# Nanobody against a DUF5104 domain: design notes by round

The binder covers a mostly stranded face of its target, a DUF5104 domain-containing protein from Eubacteriales. This face mixes small residues, exposed aromatic rings and several acids, with a helix and a loop at its edge. The binder is a nanobody, a single antibody domain that reaches its target mainly through three loops, CDR1, CDR2 and CDR3. All the structures and outcomes here are computed, not measured, so every statement about binding is a prediction.

Target sequence: MFSQNSKKDIEDINKQISSFFEFIDGDIQEYSGDCASSSENNNGNKRIELDGMYHISTSKNEYYLNFYMVYKADDVPSDIGLSKIEIATEQTVNRENFMWDTSENGIFVVRE
Starting nanobody sequence: EVQLVESGGGLVQAGGSLRLSCVASGIDLDDHVMAWYRQPPGNERDWVATIFKKYIKYADSVKGRFTVSRDNAKNTLYLQMNSLEPEDTATYYCWDFRNKIWGQGTLVTVSS

Structure prediction before any mutation:
């Protein structure tokens, strides 16, 4: 599932998964969004990236969830796979200086 | 019935700016993953940028020069294009990932 370039520390990933599920509060009532694809061709070498972008409403809160994966990477096959999942509350995303954390691959709960 | 109508294209000299509009009907733009694509003469359509609520992502070739925005009251998606180069010459389309529809396109010609 995860790409070879996102293979860091299995114990940390397990902790990230637990934090992810604990972060979501309430029952999912509604969601919107989609998975967007982008493609580039560099001298016959194709790269296809997928960006999932979702807004999720639960009985208690509103969340933004995104994922990033590489579906095709002729030049860099080790990139292929799921690289990142991020989730934040709508309140966090609406802060003036909010930026998604793009520095590392993994599963992240974006607080503050 | 869902419709997307692009406008704002034209002839501009290199280094100039243009703002494209995509007026949507039959959908609420804020709830859909939308994108700008462009098709240079004689070439395939290339991804330019994607927007969904607070998510915005740009192709590397346009980062820092193009800005996507949305006016929810007018149900209109914008593409502000600055520092235009001849390589930006293309027909620009907006795209709705949910309904899988294109607009008619608007032609941008950048002369050197």
């Amino acid at each position: 599932m995860f790409s070879q370039n996102s293979k860091k520390d299995i114990e940390d990933i397990n902790k990230q998964i637990s934090s992810f599920f604990e972060f979501i509060d309430g029952d999912i009532q509604e969601y919107s969004g989609d998975c967007a694809s982008s493609s580039e061709n560099n001298n016959g070498n194709k790269r296809i990236e997928l960006d999932g972008m979702y807004h999720i409403s639960t009985s208690k809160n509103e969340y933004y969830l995104n994922f990033y994966m590489v579906y095709k990477a002729d030049d860099v096959p080790s990139d292929i796979g799921l690289s990142k999942i991020e989730i934040a509350t709508e309140q966090t995303v609406n802060r003036e200086n909010f930026m998604w954390d793009t520095s590392e691959n993994g599963i992240f709960v974006v607080r503050e | 019935e869902v419709q997307l109508v692009e406008s704002g294209g034209g002839l501009v000299q290199a280094g100039g700016s243009l703002r494209l509009s995509c007026v949507a009907s039959g959908i609420d733009l804020d709830d859909h993953v939308m994108a700008w694509y462009r098709q240079p003469p004689g070439n395939e359509r290339d991804w330019v940028a994607t927007i969904f609520k607070k998510y915005i992502k740009y192709a590397d070739s346009v980062k820092g020069r193009f800005t996507v925005s949305r006016d929810n009251a007018k149900n209109t998606l914008y593409l502000q294009m600055n520092s235009l180069e001849p390589e930006d010459t293309a027909t620009y389309y907006c795209w709705d990932f949910r309904n899988k529809i294109w607009g008619q396109g608007t032609l941008v010609t950048v002369s050197s």

Numbers run sequentially along each chain as shown, not by an antibody numbering scheme. In the starting model, CDR2 makes most of the contacts. Binder F52 lies against target S32, G33, M53, Y54 and H55, while binder Y55 meets target M53 and W100. Binder K53 and K54 reach target Y64 and V93, and binder K57 pairs with the acids E49 and D51. CDR1 adds V33, against target G33 and D34, and CDR3 adds F97, against target D34 and A36. Each round below tests one swap on the baseline, meaning the best design so far.

1. The first swap is Y55I, in CDR2. In the baseline, binder Y55 packs against target M53 and W100. Predicted affinity increases, and Y55I becomes the new baseline. The isoleucine keeps both of those contacts and adds target Y64 and N66. A likely reason is size: a side chain smaller than tyrosine may settle more easily among these neighbours.

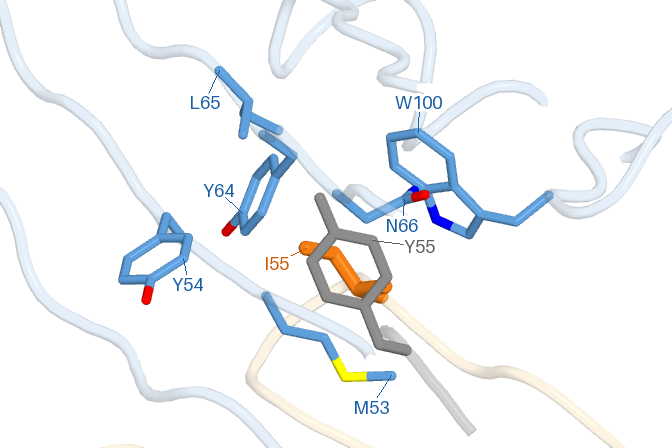
Close-up of Y55I with target residues M53, Y54, Y64, L65, N66 and W100; the old side chain is gray, the new one orange and the target blue. These views use one predicted model apiece and draw its polar contacts as dashes; a bond that most other predictions lack is treated as absent in the text.

2. Round 2 tries K54G, next door in CDR2. Binder K54 lies along target Y64 and V93 and hydrogen-bonds to N94, while its backbone bonds to W100. The predicted effect is strongly negative, and the baseline stays as it was. The model finds no reliable placement for the variant, so there are no new contacts to read. Glycine has no side chain, so it cannot replace the lysine's reach to Y64, V93 and N94, which probably accounts for much of the loss.

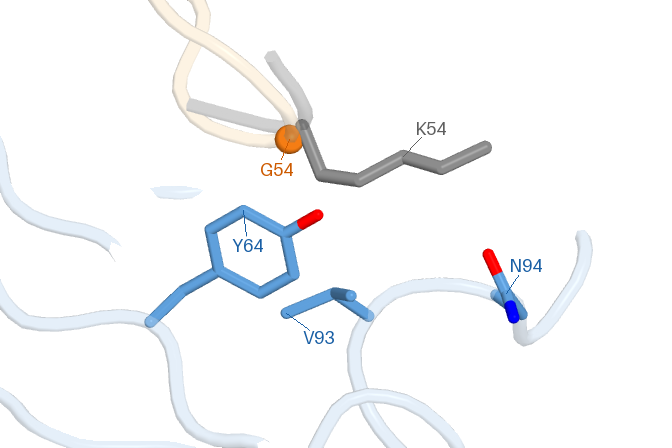
Close-up of K54G, laid onto the baseline's pose, with target residues Y64, V93 and N94.

3. K57N is the swap in round 3. Binder K57, also in CDR2, forms salt bridges with target D51 and D101, packs against M53 and N66, and hydrogen-bonds to N66. The variant ranks far lower and is dropped. Again the model gives no dependable pose. Asparagine is shorter than lysine and carries no charge, so it cannot form salt bridges with the two acids, and this is the probable cause.

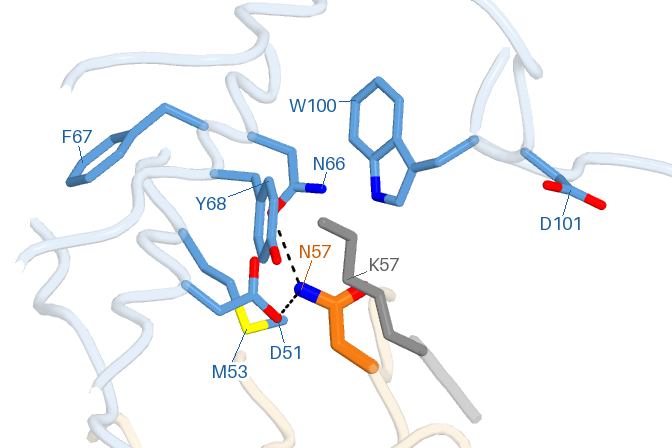
Close-up of K57N with target residues D51, M53, N66, F67, Y68, W100 and D101.

4. Round 4 returns to the same lysine with K57Y, replacing the same salt bridges and packing with an aromatic ring. This swap is predicted to be harmful, though less severely than the asparagine, and the baseline is unchanged. The tyrosine packs against target W100 and T102, and the whole pose shifts. Binder V33 gains contacts with target G33, D34 and M53, but binder K54 loses its hold on Y64, V93 and W100. The likely problem is the missing positive charge, which the new ring contacts do not seem to offset.

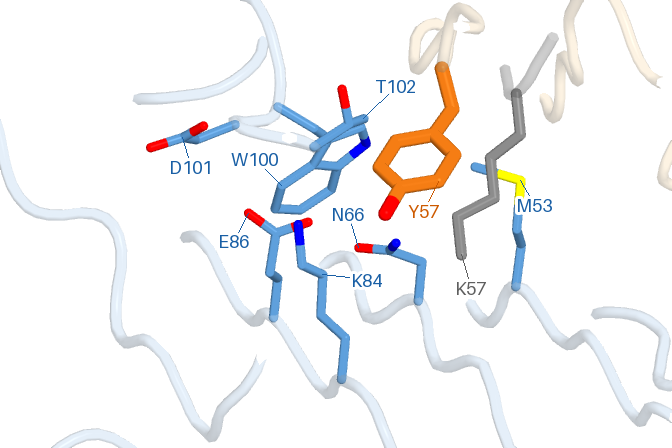
Close-up of K57Y with target residues M53, N66, K84, E86, W100, D101 and T102.

5. The next swap, F52S, acts on the CDR2 phenylalanine that packs against target S32, G33, M53 and Y54. Predicted affinity decreases sharply, so F52 stays. No trustworthy pose comes out of the model for the serine variant. Serine is small and polar, and it presumably cannot fill the space that the aromatic ring covers.

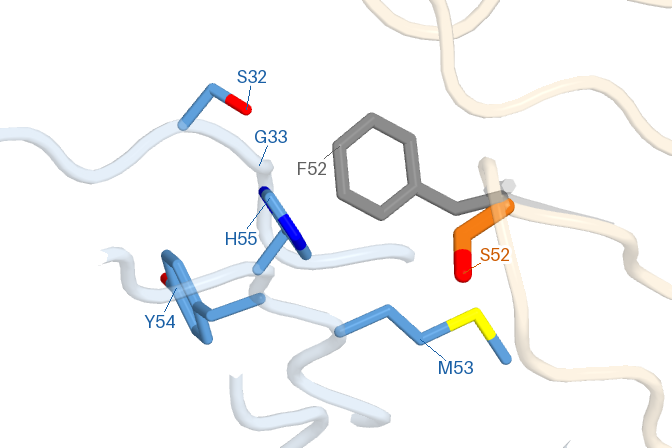
Close-up of F52S, laid onto the baseline's pose, with target residues S32, G33, M53, Y54 and H55.

6. Round 6 swaps Y58V, near the end of CDR2. Binder Y58 has no steady contact with the target in the baseline. Even so, the variant ranks lower and is not kept. The valine makes no steady contact either. Elsewhere, binder K54 loses its backbone hydrogen bond to target W100, while V33 gains packing on G33. These small changes do not clearly explain the result.

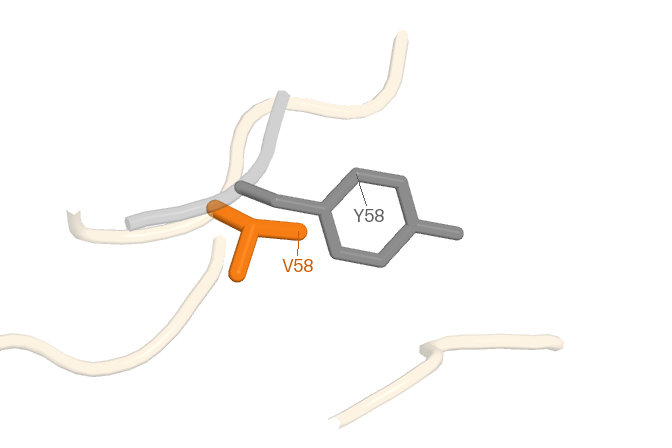
Close-up of Y58V, where no target residue is close enough to be drawn.

7. In round 7 the swap is D31Y, in CDR1. Binder D31 has no steady target contact in the baseline. The predicted effect is positive, and D31Y joins the baseline. The new tyrosine packs against target S32, and binder R98 in CDR3 now forms a salt bridge with target D34. The simplest inference is that a large aromatic side chain reaches a surface the aspartate left untouched.

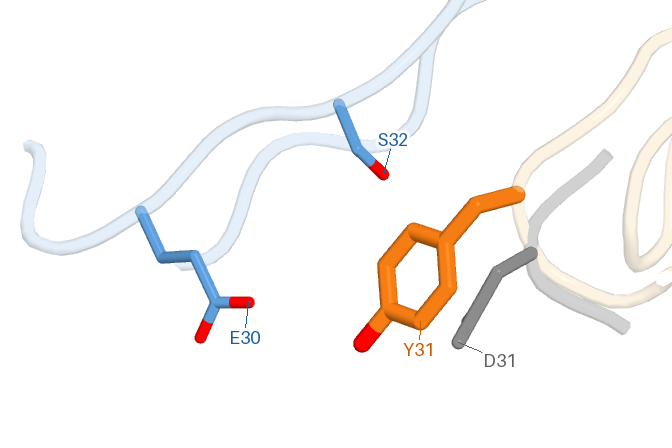
Close-up of D31Y with target residues E30 and S32.

8. Round 8 tests K57R, a swap that keeps the positive charge. At this point binder K57 forms a salt bridge with target D51, packs against M53, N66 and D101, and hydrogen-bonds to N66. The arginine ranks lower, and the lysine is retained. It preserves the salt bridge with D51 and the contacts with M53 and N66, losing only the packing on D101. That is a small difference, and the contacts alone do not fully explain the drop.

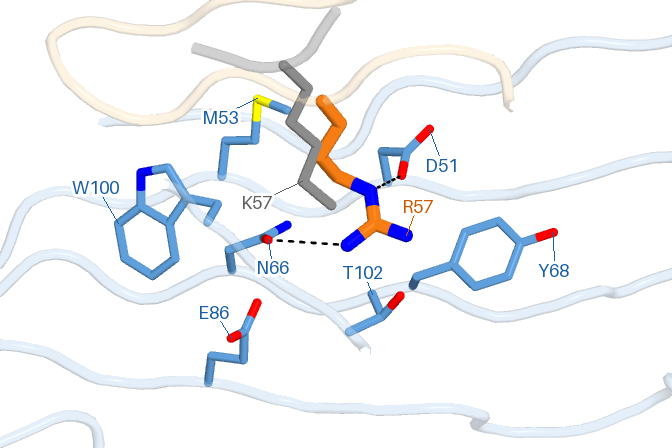
Close-up of K57R with target residues D51, M53, N66, Y68, E86, W100 and T102.

9. F97Y, in CDR3, is the swap in round 9. Binder F97 packs against target A36. This change is predicted to be helpful and is carried forward. The tyrosine packs against the same A36, with no other contact change to point to. It keeps the aromatic ring and adds a hydroxyl group, but the contacts do not show why that should help.

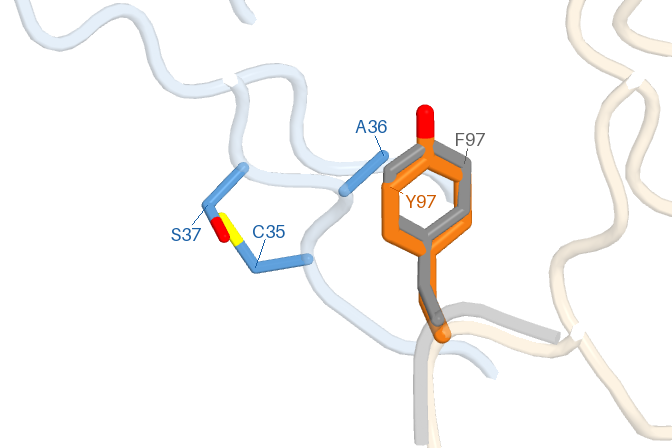
Close-up of F97Y with target residues C35, A36 and S37.

10. Round 10 goes back to position 55 with I55S. The baseline isoleucine packs against target M53, Y64, N66 and W100. The serine ranks higher and becomes part of the baseline, even though it touches fewer residues. It packs against Y64 and hydrogen-bonds to W100. The pose shifts as well: binder V33 gains contacts with target G33 and D34, K54 gives up V93, N94 and W100, and binder E44 now sits near target E40, a pairing of like charges. A small, polar side chain appears to suit this spot, though the shift means that other contacts may contribute.

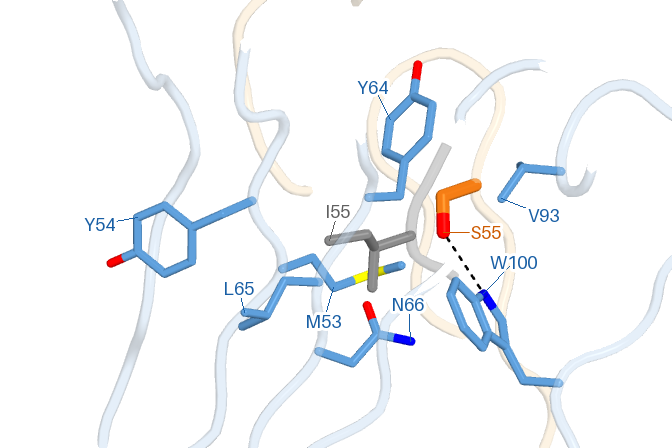
Close-up of I55S with target residues M53, Y54, Y64, L65, N66, V93 and W100.

11. The swap in round 11 is V33N, in CDR1. Binder V33 packs against target G33, D34 and M53, and its backbone hydrogen-bonds to D34. The predicted effect is strongly negative, and valine remains. The asparagine packs only against D34, with the other contacts gone. A polar side chain is probably a poor substitute for valine beside the greasy M53.

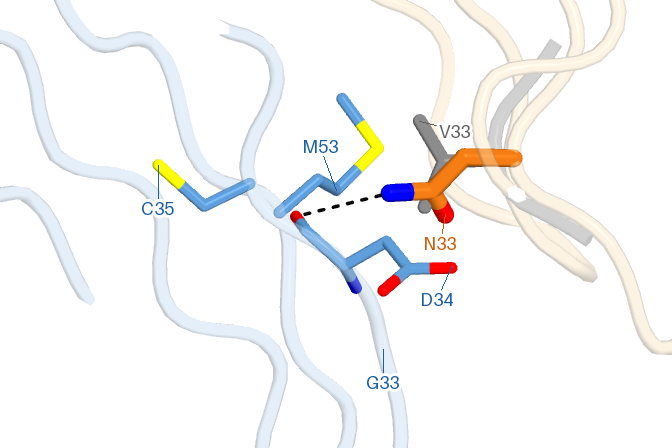
Close-up of V33N with target residues G33, D34, C35 and M53.

12. Round 12 swaps I56K, in CDR2. Binder I56 sits at the margin, only grazing target M53 and W100. The change is predicted to be harmless but brings no gain, so the baseline does not move. The lysine grazes the same two residues. Nearby, binder K57 trades its salt bridge with target E86 for one with D51, and K63 loses a hydrogen bond to the backbone of W100. With so little contact at position 56, the identity of its side chain may matter little.

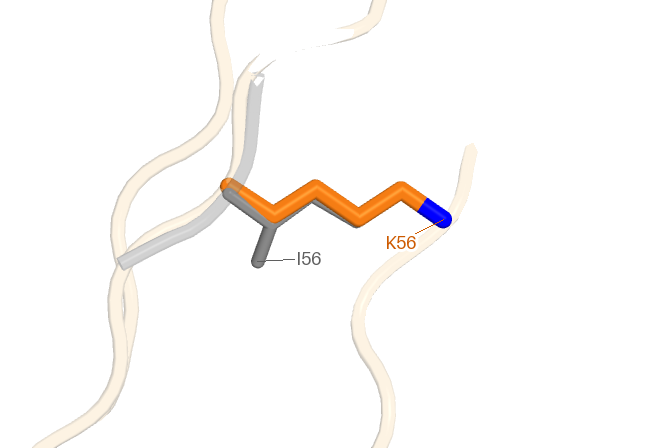
Close-up of I56K, where no target residue is close enough to be drawn.

13. Round 13 keeps to that position with I56V, starting from the same marginal contact with target M53 and W100. Predicted affinity is essentially unchanged, and isoleucine stays. The valine has the same faint contacts. It is also a similar greasy side chain, only slightly smaller, so a neutral result is unsurprising.

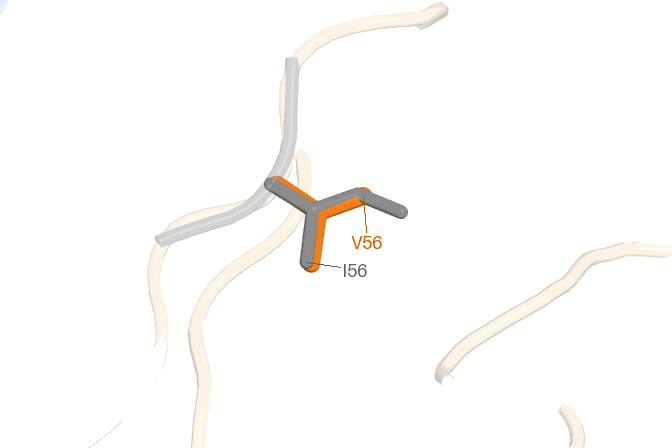
Close-up of I56V, where no target residue is close enough to be drawn.

14. F52Y is the swap in round 14. Binder F52 packs against target S32, G33, M53, Y54 and H55. The variant ranks level with the baseline and is not adopted. The tyrosine keeps all that packing and adds hydrogen bonds to S32 and to the backbone of G33. Keeping the aromatic ring probably preserves the fit, while the extra bonds bring no predicted benefit.

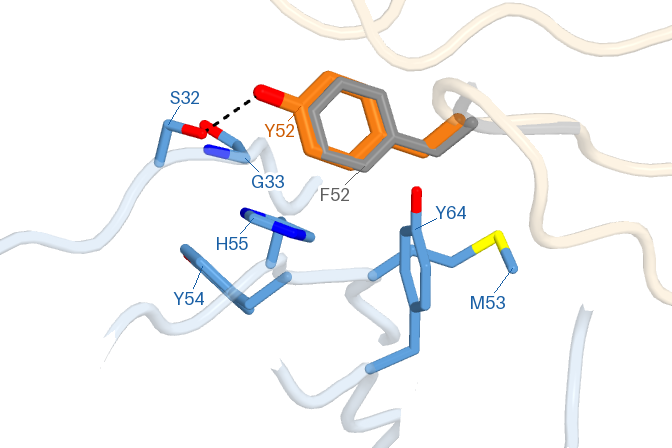
Close-up of F52Y with target residues S32, G33, M53, Y54, H55 and Y64.

15. Round 15 repeats K57R, now on the shifted pose. Here binder K57 forms a salt bridge with target E86 and packs against W100 and T102. This time the predicted effect is neutral, and lysine stays. The arginine pairs with D51 instead and packs against M53, N66 and W100. Either residue can offer a positive charge to a nearby acid, which may be why they rank alike here.

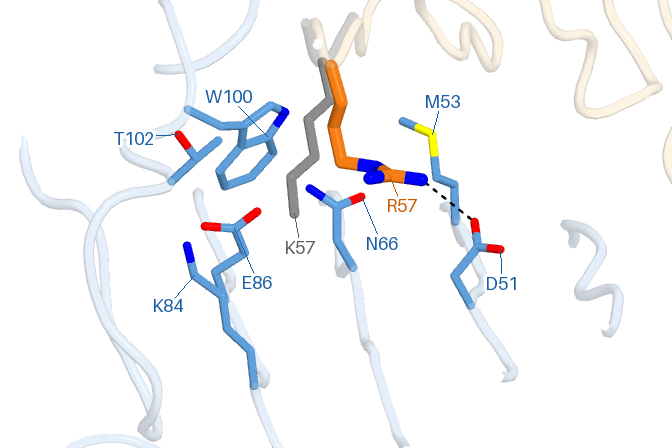
Close-up of K57R with target residues D51, M53, N66, K84, E86, W100 and T102.

16. Round 16 swaps S55E. Binder S55 packs against target Y64 and hydrogen-bonds to W100. Predicted affinity falls steeply, and the serine is kept. The model offers no reliable pose for the variant. Glutamate is larger than serine and negatively charged, a likely poor match for a surface that already carries several acids.

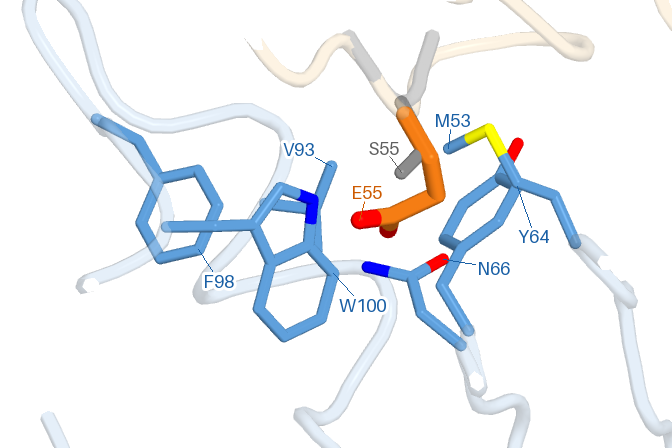
Close-up of S55E, laid onto the baseline's pose, with target residues M53, Y64, N66, V93, F98 and W100.

The overall best is therefore the baseline set in round 10, which differs from the start by D31Y, Y55S and F97Y. It is predicted to rank far above the starting design. In its final model, binder Y97 packs against target D34, C35, A36 and D51 and hydrogen-bonds to D51.

Final nanobody sequence: EVQLVESGGGLVQAGGSLRLSCVASGIDLDYHVMAWYRQPPGNERDWVATIFKKSIKYADSVKGRFTVSRDNAKNTLYLQMNSLEPEDTATYYCWDYRNKIWGQGTLVTVSS

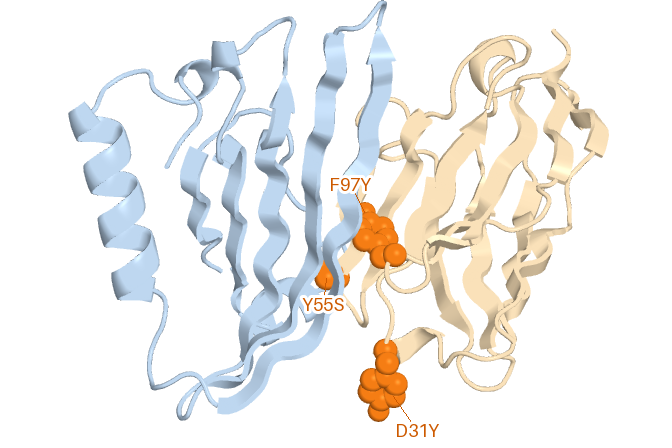
The whole final complex, with the target pale blue, the binder pale orange and the side chains that differ from the start shown as orange spheres.

What this target wants from a binder, as far as the predictions go, is a CDR2 that combines an aromatic ring, positive charge and one small side chain. Position 52 favors a ring over target S32, G33, M53, Y54 and H55: phenylalanine and tyrosine rank alike, and serine fails. Position 57 favors a positive charge near target D51 and E86. Lysine is the safer choice, since arginine ranks lower in one setting and level in another, while asparagine and tyrosine both lose. Position 55 favors a small, uncharged side chain beside Y64 and W100, with serine ahead of isoleucine, isoleucine ahead of tyrosine, and glutamate to be avoided. Position 54 favors lysine over glycine, the only alternative tried.

Outside the center of CDR2, position 33 favors greasy valine over asparagine near target M53. Tyrosine is preferred to aspartate at 31 and to phenylalanine at 97, although the reason at 97 is less clear. Tyrosine is also preferred to valine at 58, for reasons the contacts leave open. Position 56 tolerates change but offers no gain in the swaps tried. Overall, the predictions favor keeping the ring at 52 and the positive charge at 57, and avoiding added bulk or negative charge at 55.